The target is a NIPSNAP family protein: MGEVSYSAIDRAYPYQVALPDDICCMHNLTLIMEFCETRGLHHLTQHVTAVWPNGKQEHYRLHCFADLASAEPFRDHFGGVMFDPKRDRENSRARGAWHRKDEYKRILESGPLRVPEILRV

The starting binder is a nanobody, numbered sequentially along its chain: EVQLVESGGGLVKPGGSLRLSCAASGFLDGIRYMFWFRQAPGKEREFVSAIDKDWRANYADSVKGRFTISRDNAKNSLYLQMNSLRAEDTAVYYCVTEILGGPRILHYWGQGTLVTVSS

All structures and binding effects here come from computation, not from measurement.

## Design 1: positions 50 and 104

The binder takes two mutations, A to V at position 50 in CDR2 and R to T at position 104 in CDR3. Predicted affinity is much lower than for the starting design, which remains the incumbent, the best design so far. There, A50 rests against target M26 and R104 against target I9. The variant cannot be placed reliably on the target, and this pair alone does not show which mutation is responsible.

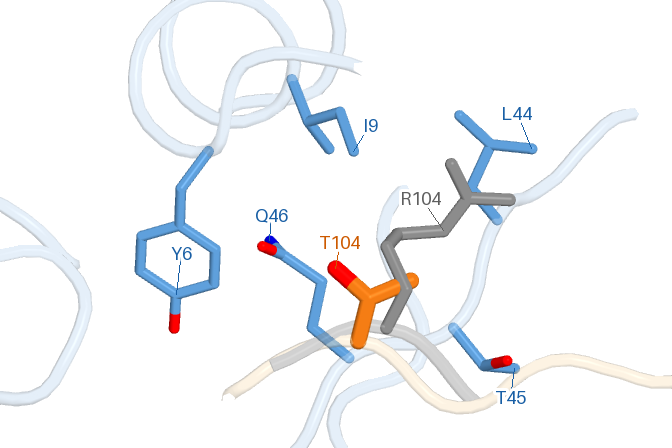
R to T at position 104, with the old side chain gray, the new one orange, and target residues including Y6, I9 and T45 blue. These views use one predicted model apiece and draw its polar contacts as dashes; the text goes by what most predictions agree on, which may be fewer bonds.

## Design 2: position 50

On its own, A to V at position 50 gives a predicted loss. No dependable structure emerges, but valine's two extra methyl groups may crowd target M26 where alanine fits. The loss is smaller than in design 1, suggesting that threonine at position 104 adds a cost in that pair.

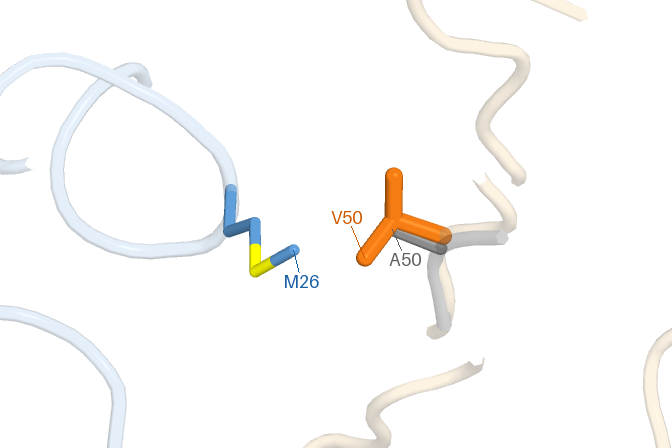
A to V at position 50, beside target M26.

## Design 3: position 33

In CDR1, Y to T at position 33 is expected to hurt badly. The incumbent's tyrosine lies against target C25 and M26, and aromatic rings pair well with such sulfur-containing side chains. Threonine is probably too short to cover them, although the variant's placement is uncertain.

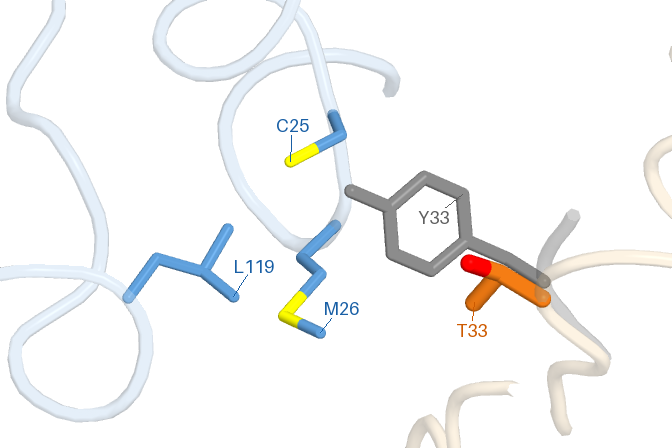
Y to T at position 33, overlaid on the incumbent's pose near target C25, M26 and L119.

## Design 4: position 33

Y to R at position 33 brings a large predicted loss, with no trustworthy model of the complex. Arginine has the reach that threonine lacks, so length alone seems insufficient. A flexible, charged side chain is likely a poor substitute for a ring against the nonpolar target residues C25 and M26.

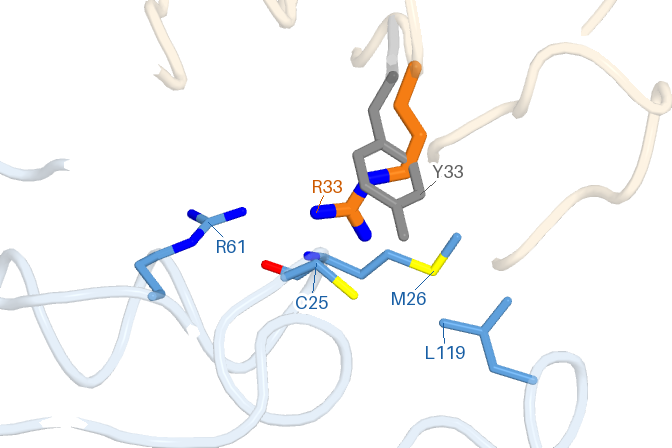
Y to R at position 33, overlaid on the incumbent's pose near target C25, M26 and R61.

## Design 5: position 105

With I to E at position 105 in CDR3, predicted affinity is far lower. I105 makes a main-chain hydrogen bond with the backbone of target T45, in a strand, and nestles against target T45, Q46 and R61. Glutamate could in principle pair with that arginine, but no reliable structure supports this. Putting a charge where a hydrophobic side chain packs may cost more than pairing could return.

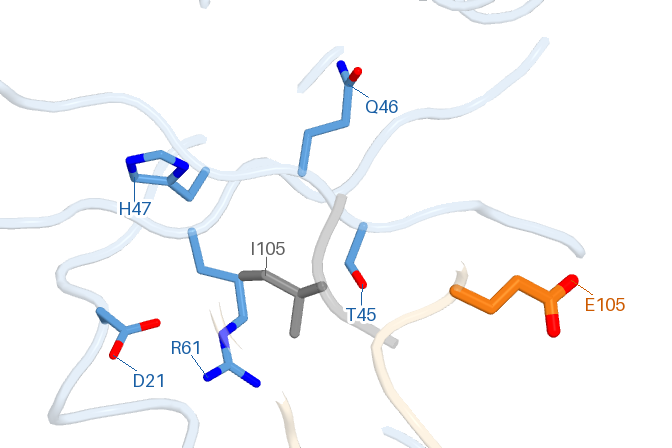
I to E at position 105, superimposed on the incumbent's pose with target T45, Q46, H47 and R61.

## Design 6: position 102

G to W at position 102, also in CDR3, is expected to hurt. The glycine has no consistent contact with the target and the variant's arrangement is unresolved, so contacts do not explain the result. The loop may need glycine's flexibility or lack room for tryptophan.

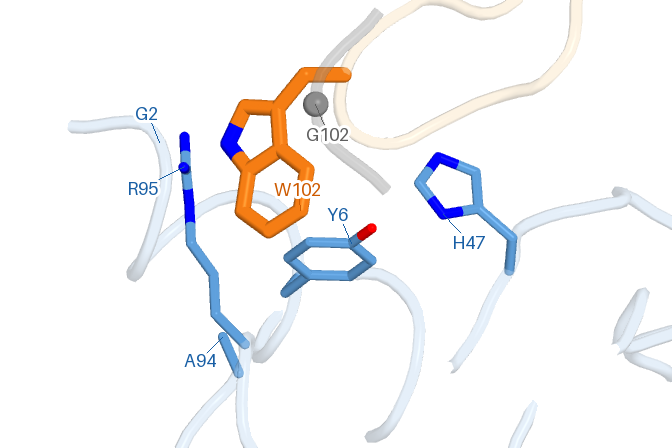
G to W at position 102, with target Y6, H47, A94 and R95.

## Design 7: position 33

Y to M at position 33 makes predicted affinity much lower, and the binding geometry is uncertain. Methionine is hydrophobic, yet it apparently cannot replace tyrosine against target C25 and M26. Taken with threonine and arginine, this suggests that the broad, rigid ring matters, though no other aromatic residue is tested here.

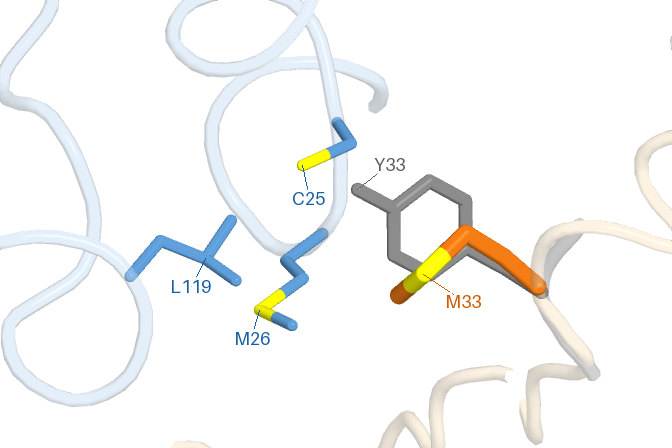
Y to M at position 33, with target C25, M26 and L119.

## Design 8: position 107

For H to D at position 107 in CDR3, the predicted loss is large. The histidine ring leans on L29, in a target helix. The variant gives no dependable contacts to inspect, but a short, charged aspartate that prefers water is plausibly a poor neighbour for leucine.

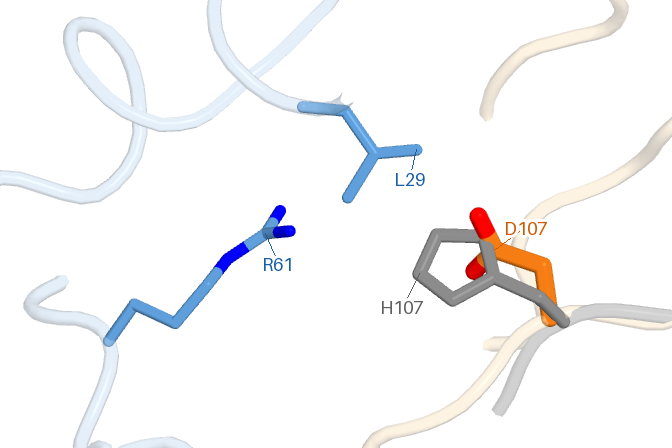
H to D at position 107, laid onto the incumbent's pose beside target L29 and R61.

## Design 9: position 32

R to Y at position 32 in CDR1 is expected to hurt severely. R32 forms a salt bridge with target D21 while sitting near the positive target R61. Tyrosine would remove both the attraction and the repulsion. Its placement is unclear, but the outcome suggests that the salt bridge is worth more than relief from the nearby like charge.

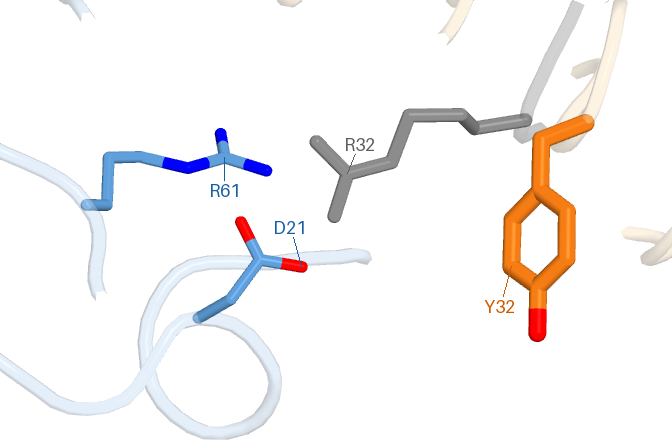
R to Y at position 32, laid onto the incumbent's pose beside target D21 and R61.

## Design 10: position 103

P to T at position 103 in CDR3 gives higher predicted affinity. Proline touches target Y6 and shares a backbone hydrogen bond with target H47. Threonine keeps that bond, trades Y6 for packing against target R95, and adds a hydrogen bond to target Q46. A small polar side chain seems to suit this spot, even though binder I105 gives up a hydrogen bond to target T45. This design becomes the incumbent.

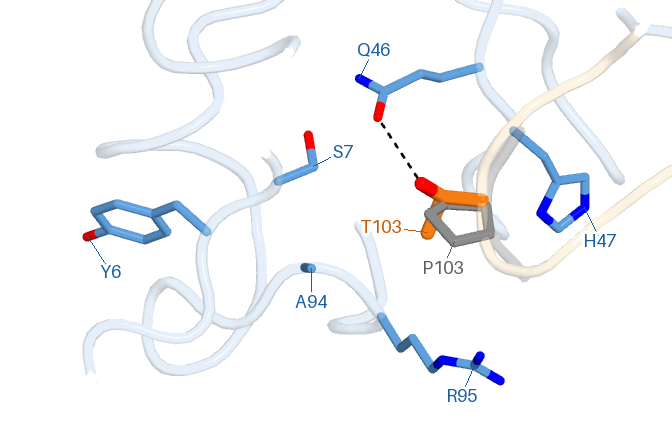
P to T at position 103, among target Y6, Q46, H47 and R95.

## Design 11: position 98

With T103 carried forward, E to Y at position 98 in CDR3 produces a large predicted loss. In the incumbent, E98 forms a salt bridge with target R61, close to the negative target D21, mirroring the arrangement at binder R32. The variant has no well-defined placement, but neutral, bulky tyrosine cannot supply that charge pairing, which is the likely cost.

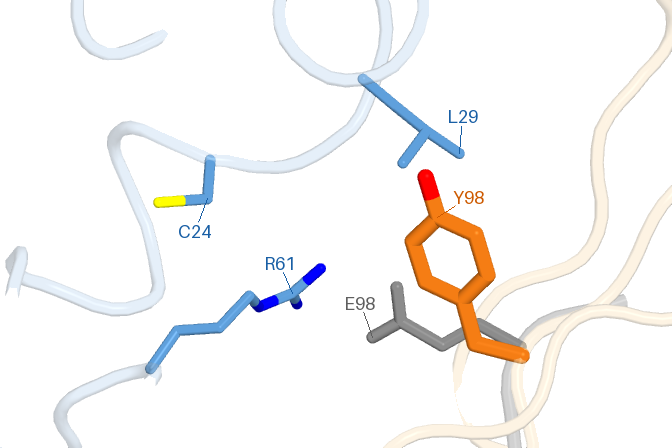
E to Y at position 98, superimposed on the incumbent's pose with target C24, L29 and R61.

## Design 12: positions 57 and 104

A to L at position 57 in CDR2 comes with R to I at position 104, and together they are expected to help. Position 57 only grazes target I118, before and after. Position 104 still meets target I9, for which isoleucine is plausibly a better hydrophobic partner. Elsewhere, binder R56 gains contact with target L119, and binder I105 recovers its lost hydrogen bond to target T45. Neither mutation is tested alone, so neither can take the credit. Both join T103 in the new incumbent.

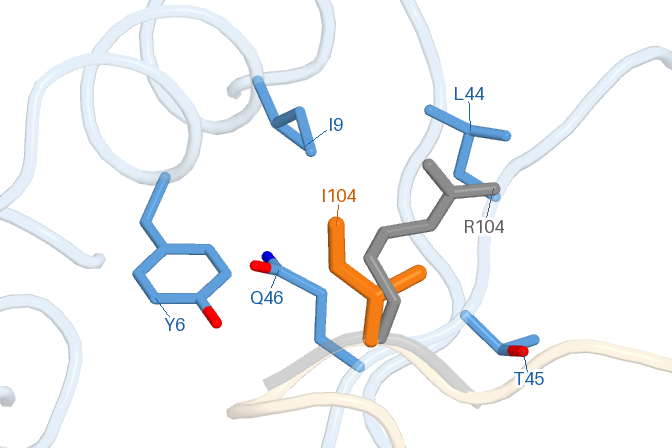
R to I at position 104, with target Y6, I9, L44 and T45.

## Design 13: position 105

I to T at position 105 leaves predicted affinity far lower. The incumbent's isoleucine now fits against target T45, Q46, H47 and R61, whereas the variant cannot be positioned with confidence. Threonine keeps the branched shape but is smaller and more polar, so hydrophobic bulk appears to matter here.

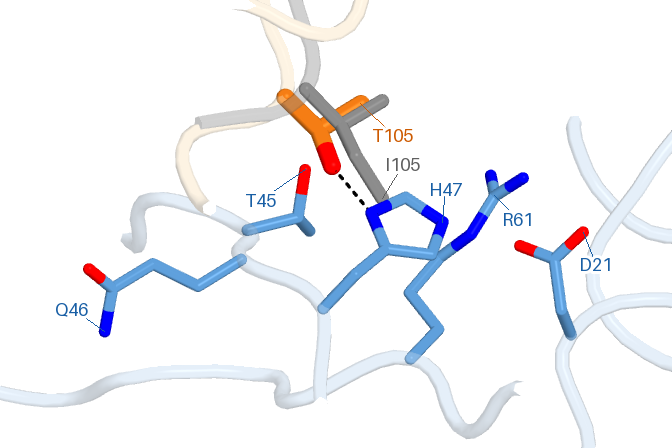
I to T at position 105, among target T45, Q46, H47 and R61.

## Design 14: position 58

In CDR2, N to F at position 58 yields a large predicted gain. Asparagine contacts only target M26. Phenylalanine keeps that contact and also reaches target I118 and L119. The ring probably helps by covering these hydrophobic side chains as one patch and shielding them from water. This design takes over as the incumbent.

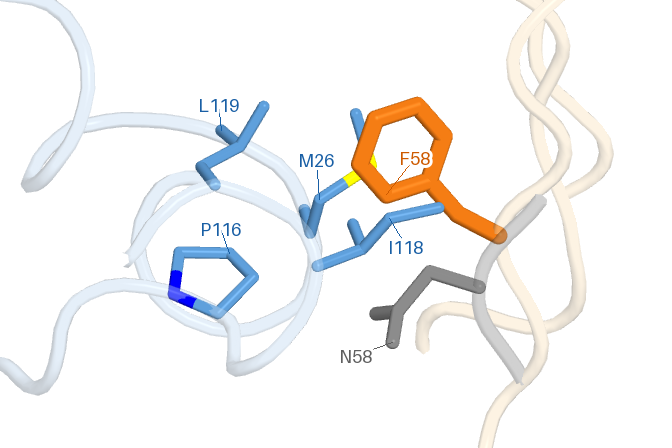
N to F at position 58, with target M26, I118 and L119.

## Design 15: position 58

F to D at position 58 is expected to hurt greatly. Aspartate still touches target M26 but loses target I118 and L119, returning to the limited reach of asparagine while adding a charge. This supports the inference that the patch prefers a large nonpolar side chain, and F58 stays.

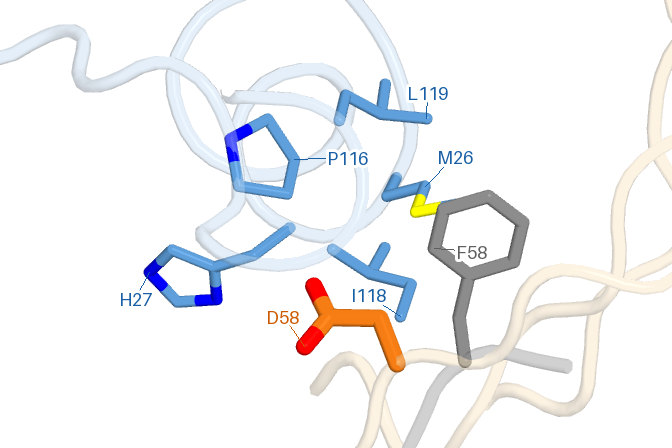
F to D at position 58, with target M26, H27, I118 and L119.

## Design 16: positions 98 and 103

Combining E to W at position 98 with T to S at position 103 gives much lower predicted affinity and no reliable complex. Tryptophan cannot keep the salt bridge with target R61. Serine retains a hydroxyl for target Q46 but offers less surface to target R95. Design 11 makes position 98 the likelier cause, although the two effects are not separated.

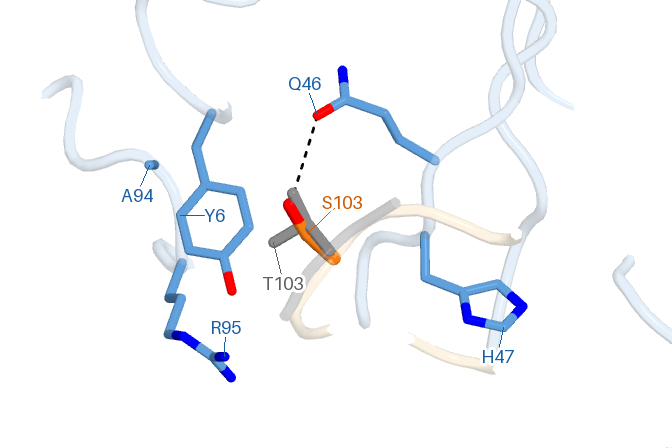
T to S at position 103, near target Q46, H47 and R95.

## Design 17: position 105

I to D at position 105 results in a large predicted loss. Aspartate keeps the backbone pairing with target T45, forms hydrogen bonds to target T45 and H47, and makes a salt bridge with target R61. However, packing against target Q46 and R61 disappears, and binder T103 loses its contacts with target Q46 and R95. New polar bonds apparently do not repay the lost packing and the cost of stripping water from a charge. Glutamate, threonine and aspartate thus all point to a hydrophobic role for this position.

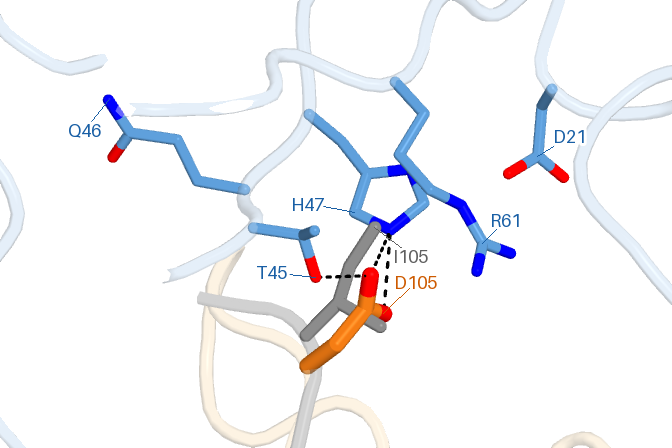
I to D at position 105, among target T45, Q46, H47 and R61.

## What the predictions favor

The best design overall is design 14, which carries L57, F58, T103 and I104 and has much higher predicted affinity than the start. Its sequence is: EVQLVESGGGLVKPGGSLRLSCAASGFLDGIRYMFWFRQAPGKEREFVSAIDKDWRLFYADSVKGRFTISRDNAKNSLYLQMNSLRAEDTAVYYCVTEILGGTIILHYWGQGTLVTVSS

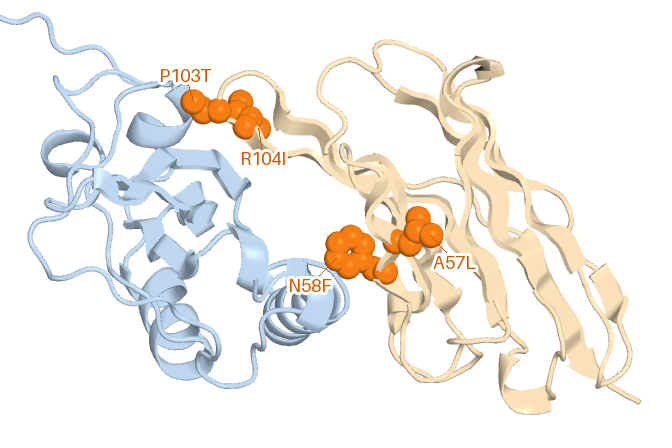
The whole final complex, with the target pale blue, the binder pale orange, and side chains that differ from the start as orange spheres.

In this confidently modelled interface, the predictions favor aromatic cover around target M26. Binder Y33, F35, F47 and F58 all contact it, with F58 extending to target I118 and L119, while small alanine is preferred to valine at position 50. Binder H107 and W109 add rings against target L29 and M33.

Along the target strand from T45 to H47, they favor backbone hydrogen bonds from CDR3, supported by hydrophobic I105 and a small hydrogen-bonding residue, T103. Nonpolar L57 and I104 are favored as a pair. They also favor keeping complementary charges, with binder R32 facing target D21 and binder E98 facing target R61.

The mutations to avoid, by these predictions, are those that remove the ring at binder position 33, put polar or charged residues at 58 or 105, place aspartate at 107, add bulk at 50 or 102, or give up the charge at 32 or 98.